Target, a DUF2147 domain-containing protein from Paracoccaceae: MKLKTAVAALIAALTSAAAATADPTGLWKTEANDEGSYLVVDIGPCADRLCGVIVDARDKAGISRESYENLGRQIITDMAPDGANKWDDGEIWAPDEDKTYSASMELNGDVLEVEGCLLVFCRGQNWTRAE

Starting design, a 90-residue minibinder: SLDFNVKEIFETDKDGNLILIIEVPSGDPKYILAFFLRLKKALKKQDKKNARKGKKKRITSVELYIEDGIWKIRVTFNDGSETTVILLVQ

Co-folded model of the target and the binder:
């Protein structure tokens, strides 16, 4: 909720209580695989939702791979707001499986909990800020 | 919702069919039937939710069966694909 200016001090106090909206945009490291490799995903707005694009692929030492065929591809699609720190109704593409799952996310501090589901069976990852 | 431990094996065969392995605490047929009925209810609920969101893929059947002593659940869809859920007794 956003109130415009020129209103009494009482209303200003109410707006400060509503200011704790989490911001999931920016650069995120995916959970590392068994070899320690991971992706960097740039989450940003796509219309009134959120999308995520692969912008880097790194080894366990944090070194960018010389080439990665899926750079620039969208891994998170159309995540819709579902509360102050939650998003739902999206999709996540798993590049190594070439499979798309229904997706949701929850932001807790500097950890983005990303969940992919097929049918009613879900698994999750914890993504962390890249920068 | 479903309170079970998913053994996280998401496999896809060459035709794109999903294979899930789910750990269950008992192989007793009464337990397996109860689990199957709860799963079927959850699947129908999610299928209706997906249809309301405009998804065209729809579940056409959900079947419990046993193969080589292993309980399995086959979920089939209107596009001809299927998912096999393998129940691994822990």
């Amino acid at each position: 909720m956003k109130l415009k200016t020129a209103v009494a001090a009482l209303i200003a106090a109410l707006t400060s209580a509503a200011a704790a909206t989490a911001d999931p945009t920016g650069l995120w490291k995916t959970e590392a695989n068994d070899e320690g490799s991971y992706l960097v995903v740039d989450i940003g707005p796509c219309a009134d939702r959120l999308c995520g694009v692969i912008v880097d692929a790194r080894d366990k030492a944090g070194i960018s791979r010389e080439s990665y065929e899926n750079l620039g591809r969208q891994i998170i699609t159309d995540m819709a707001p579902d509360g102050a720190n939650k998003w739902d109704d999206g999709e996540i593409w798993a590049p190594d499986e070439d499979k798309t799952y229904s997706a949701s996310m929850e932001l807790n501090g500097d950890v983005l909990e990303v969940e992919g589901c097929l049918l009613v069976f879900c698994r999750g990852q914890n993504w962390t800020r890249a920068e | 919702s479903l309170d079970f431990n998913v053994k996280e094996i998401f496999e896809t065969d060459k035709d794109g069919n999903l294979i899930l392995i789910i750990e269950v605490p008992s192989g007793d047929p009464k337990y397996i039937l109860a689990f199957f009925l709860r799963l079927k209810k959850a699947l129908k609920k999610q299928d209706k939710k997906n249809a309301r969101k405009g998804k065209k893929k729809r579940i056409t059947s959900v079947e419990l069966y046993i193969e080589d002593g292993i309980w399995k659940i086959r979920v089939t869809f209107n596009d001809g694909s299927e998912t096999t859920v393998i129940l691994l007794v822990q």

The site centers on the target's L118, L119, V120 and F121, a hydrophobic stretch running from one strand through a loop into the next. Around it lie the target's Y101, C122 and the charged D88, D89, K99 and R123. All structures and binding effects described here are calculated, and none is measured. Each variant builds on the working design, the highest-ranked so far, and every change is to the binder.

What does L20S/L43V do to the starting design?

It is predicted to diminish binding. The binder's L20, on strand 2, originally rests against target F121, while L43, on helix 1, covers target L119 and V120. The variant has no reliable bound pose, plausibly because both replacements remove hydrophobic surface.

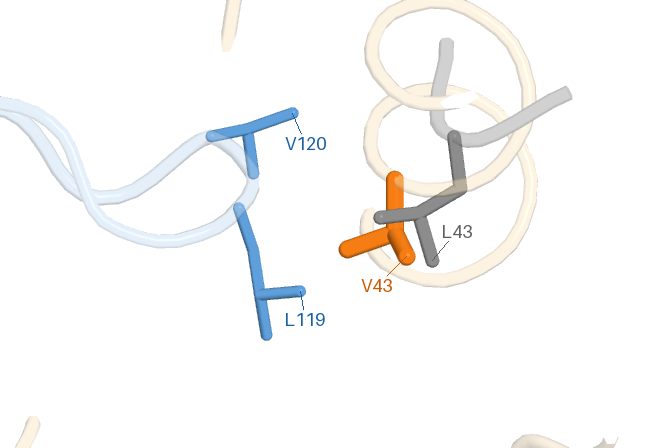
L43V beside target L119 and V120, with the old side chain in gray, the new one in orange and target residues in blue. Each close-up shows one of several predicted models, with close polar atoms joined by dashes; the text goes by what most predictions agree on, which may be fewer bonds.

How does F10L/A42F fare?

It ranks lower, and its placement on the target is uncertain. Beforehand, the binder's F10 on strand 1 has no steady partner, and A42 on helix 1 only grazes target V120. These sparse contacts do not reveal which change is responsible.

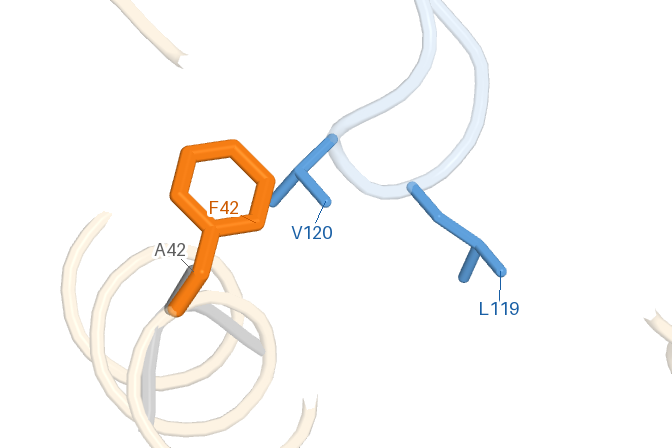
A42F near target L119 and V120, overlaid on the earlier design's pose.

What about V6A/K53I?

The pair is predicted to be deleterious. The binder's loop residue V6 starts out brushing target F121, and K53 on helix 1 forms a salt bridge with target D89. Isoleucine cannot keep that charge pairing, which may help explain why no convincing complex emerges.

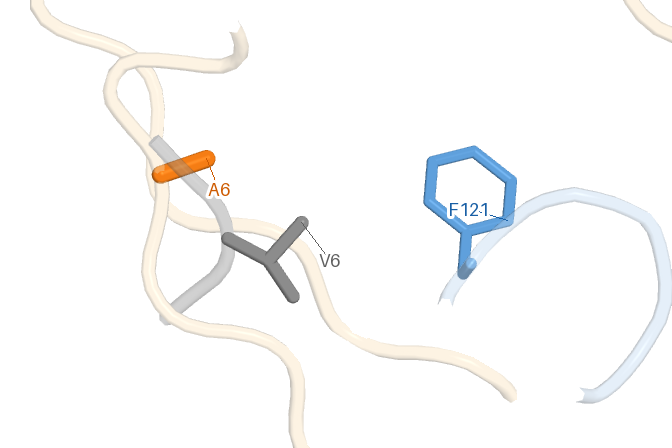
V6A beside target F121.

What happens with L43Y alone?

The design ranks lower and has no dependable pose. Tyrosine replaces the leucine lying against target L119 and V120, and its polar hydroxyl may be poorly suited to those nonpolar neighbors.

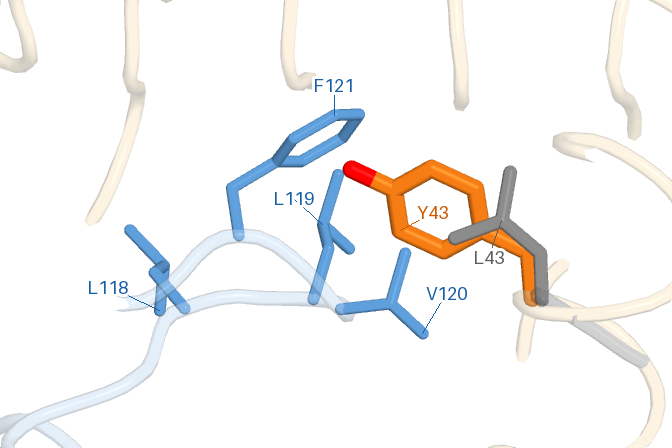
L43Y near target L118 through F121, overlaid on the earlier design's pose.

How does T12Y/L18I compare?

It is predicted to be neutral and is not kept. On binder strand 2, isoleucine meets target L118 as leucine does, while neither residue at position 12 on strand 1 steadily touches the target. The binder's F10 gains contacts with target K99 and L118, including a backbone hydrogen bond to K99, without lifting the rank.

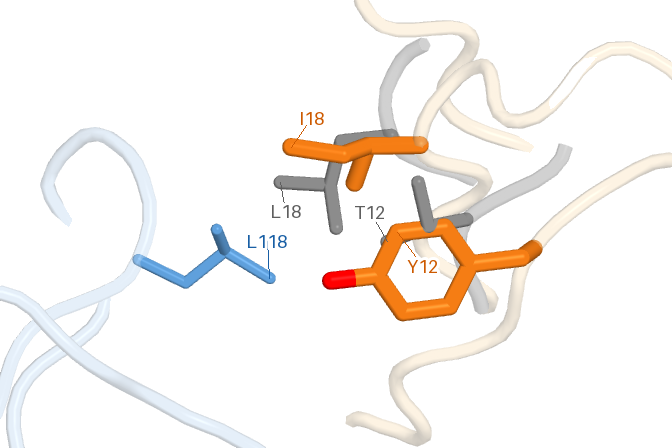
L18I and T12Y with target L118, the old binder overlaid on the new pose.

What is the effect of V75N?

The rank is about the same, so the starting design stays. This position on binder strand 4 only skims target L119 with either side chain, which may be why a polar amide is tolerated. Elsewhere, binder F10 picks up target K99 and L118, while binder Q46 leaves target V120.

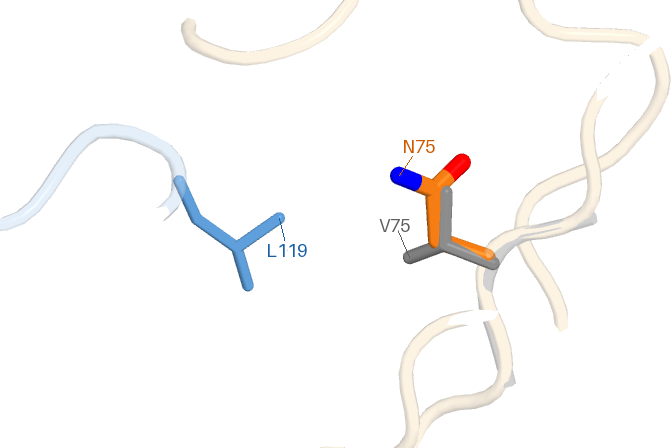
V75N near target L119, the old binder overlaid on the new pose.

Where does I22F/K55Y rank?

It ranks lower, with no well-defined binding arrangement. The binder's I22 on strand 2 originally touches target F121, whereas its loop residue K55 has no steady contact. A ring at 22 might crowd F121, but neither change is tested alone.

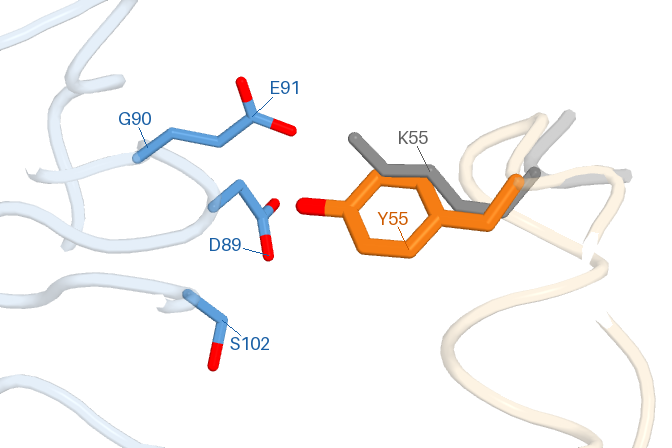
K55Y near target D89, G90, E91 and S102, overlaid on the earlier design's pose.

What comes of E8P/K53R?

It is predicted to boost binding and becomes the working design. In a binder loop, E8 hardly reaches target R123, whereas P8 sits against target F121 and C122. R53 forms salt bridges with both target D88 and D89, where lysine reaches only D89. Binder F10 also settles against target Y101, C117 and L118. Proline's rigid, nonpolar ring may suit this surface, though the pair shares the credit.

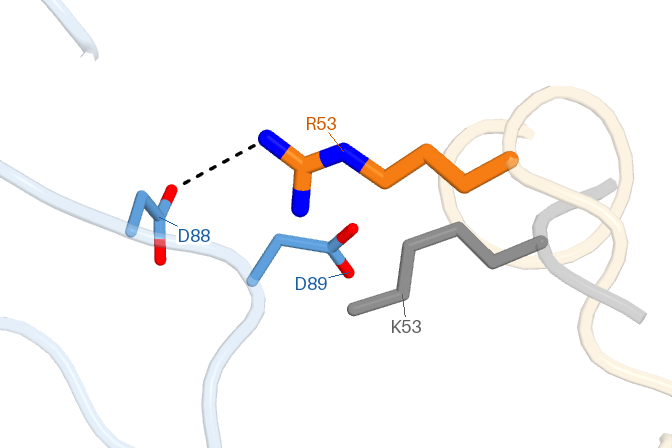
K53R beside target D88 and D89.

From there, what does R53K/T83I do?

Its predicted effect is neutral, and it is not carried forward. Lysine keeps the salt bridge with target D89 but loses D88, and binder K55 loses its own bridge to D89. On binder strand 5, either residue at 83 contacts target L118 and L119. Arginine at 53 therefore seems dispensable here.

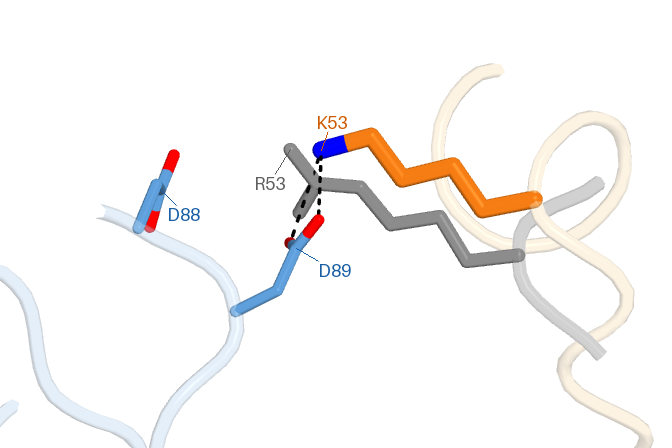
R53K beside target D88 and D89.

How does L2N/L20I turn out?

It is predicted to be beneficial, and both changes join the working design. The binder's loop residue L2 lies against target V120 and F121, whereas N2 only brushes the target. I20 keeps leucine's contacts with target L118 and F121 and adds L119, while binder F4, F10 and F77 gain contacts along the same stretch. Some other contacts lapse. Isoleucine's branching may fit better, but its contribution is not isolated.

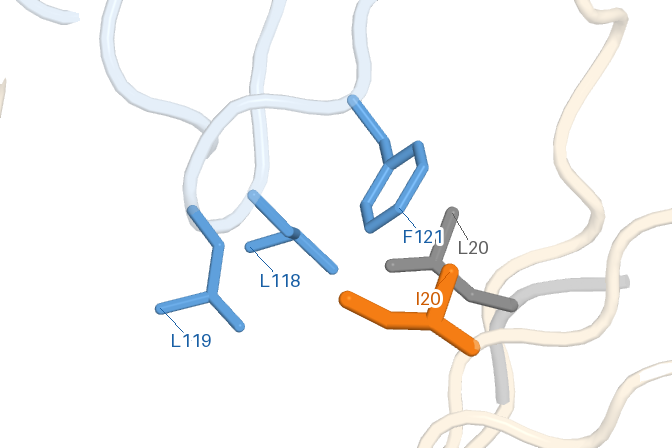
L20I with target L118, L119 and F121.

And A42L/L43F?

The rank is essentially unchanged, so neither is kept. Binder position 42 contacts target V120 either way, and F43 adds target F121 to leucine's L119 and V120. Binder F4, V6 and I20 lose contacts, perhaps offsetting that gain. In this setting, position 43 appears to have room for a nonpolar ring.

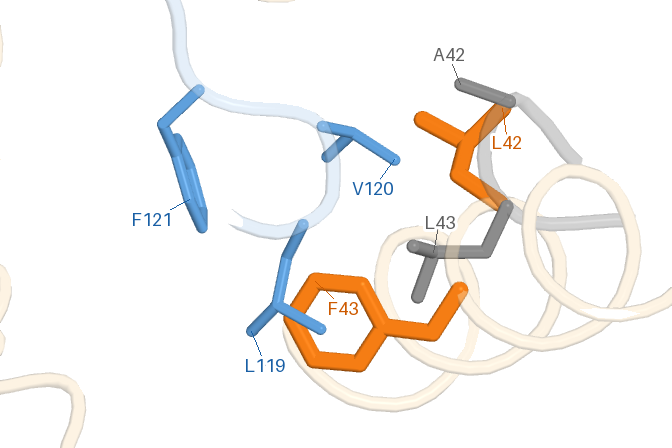
L43F and A42L with target L119, V120 and F121.

What follows from F10L/R53K?

The design ranks far lower. Binder F10 now spans target Y101, L118, F121 and R123, but leucine reaches only Y101 and L118, and binder P8 and I20 also lose contacts. K53 still forms salt bridges with target D88 and D89, so losing the broad aromatic ring is the likelier cause.

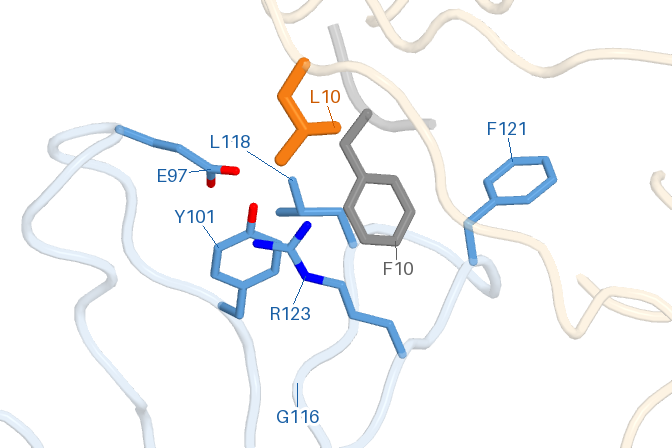
F10L among target Y101, L118, F121 and R123.

What does I20S/I22L do?

It is predicted to diminish binding. Binder I20 covers target L118, L119 and F121, while serine scarcely reaches L118 and F121, and binder F77 loses target L119 as well. L22 keeps isoleucine's contact with F121, which points to the small, polar serine as the probable cost.

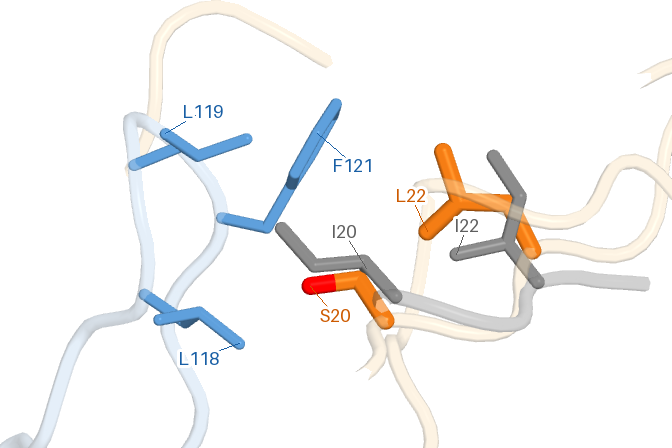
I20S and I22L with target L118, L119 and F121.

How does I32G/R53K fare?

It ranks lower. Binder position 53 goes from contacting target D88 and D89, with a salt bridge to D88, to merely touching D89. Position 32 has no steady target contact before or after. Glycine might destabilize helix 1, but the contacts cannot settle the cause.

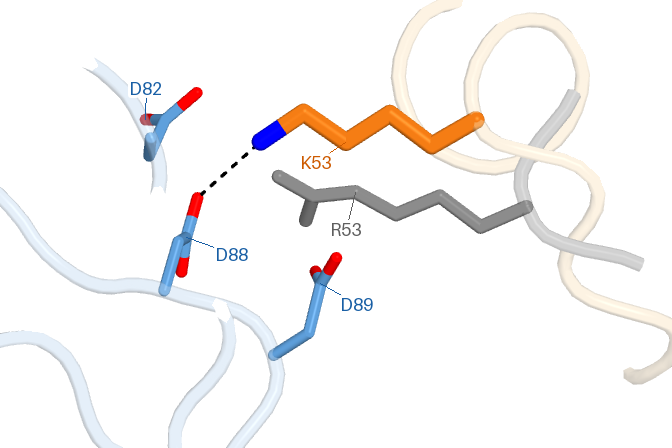
R53K near target D82, D88 and D89.

What about V6Y/R53K?

This pair is predicted to be neutral, leaving the working design in place. Binder V6 now rests on target F121, which tyrosine only grazes, and the salt bridge from position 53 shifts from target D88 to D89. Both positions appear to allow some variation.

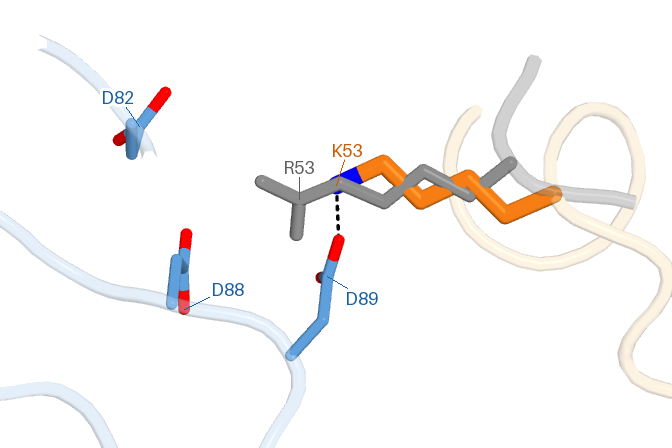
R53K with target D82, D88 and D89.

What happens with L18D?

It is predicted to boost binding greatly and enters the working design. Aspartate retains leucine's contact with target L118 and adds a salt bridge with target K99. Binder F10 also gains target C122, and R53 gains a bridge to target D89. This lone change earns the credit, probably because it puts a negative charge where the hydrophobic patch meets a lysine.

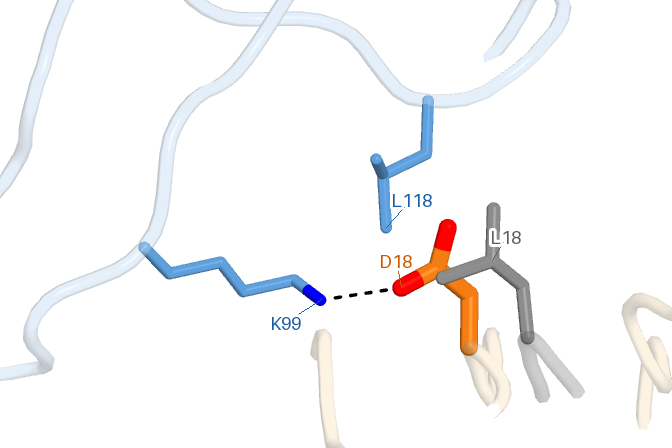
L18D beside target K99 and L118.

What is the effect of I20W?

It is predicted to be strongly deleterious. Binder I20 fits against target L118, L119 and F121, but with tryptophan no trustworthy pose is found. The large ring system probably overfills this space.

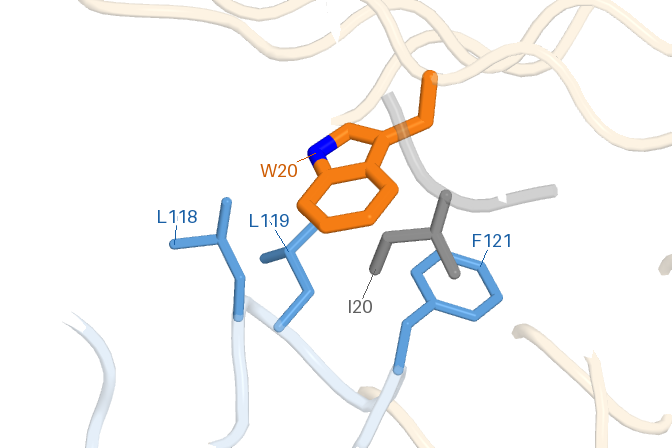
I20W with target L118, L119 and F121.

Which design ranks highest overall?

The one carrying L2N/E8P/L18D/L20I/K53R ranks far above the start and has a confidently predicted interface.

Its sequence: SNDFNVKPIFETDKDGNDIIIIEVPSGDPKYILAFFLRLKKALKKQDKKNARRGKKKRITSVELYIEDGIWKIRVTFNDGSETTVILLVQ

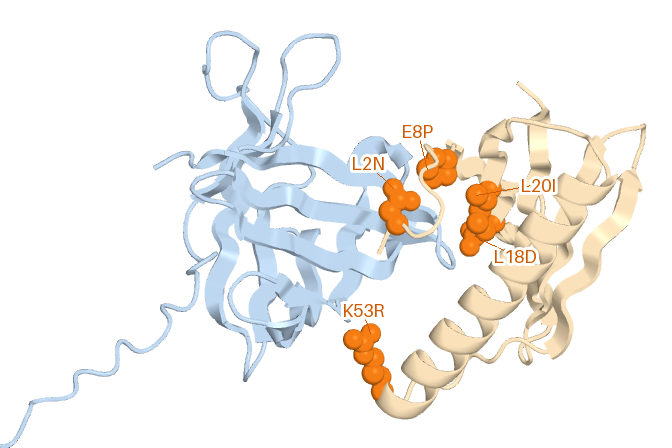
The final complex, with the target in pale blue, the binder in pale orange and side chains that differ from the start as orange spheres.

What does this target want from a binder?

The predictions favor a nonpolar cradle around target L118 through F121. Binder F4, V6, P8, I22, F35, L39 and V85 surround F121; A42, L43 and Q46 meet V120; and V75, F77 and T83 line L119. Within this cradle, the predictions favor a medium-sized aliphatic residue at 20 and a nonpolar one at 43. Paired changes also suggest keeping phenylalanine at 10 and proline at 8.

Around the cradle, the predictions favor complementary charges, most clearly aspartate at binder position 18 facing target K99, which also hydrogen-bonds with binder T12. Binder K49, R53 and K55 pair with the target's D88 and D89 patch, and lysine appears acceptable at 53. The rankings argue against tryptophan at 20 and tyrosine at 43 and, less directly, against serine at 20, leucine at 10, glycine at 32 and removing the charge at 53.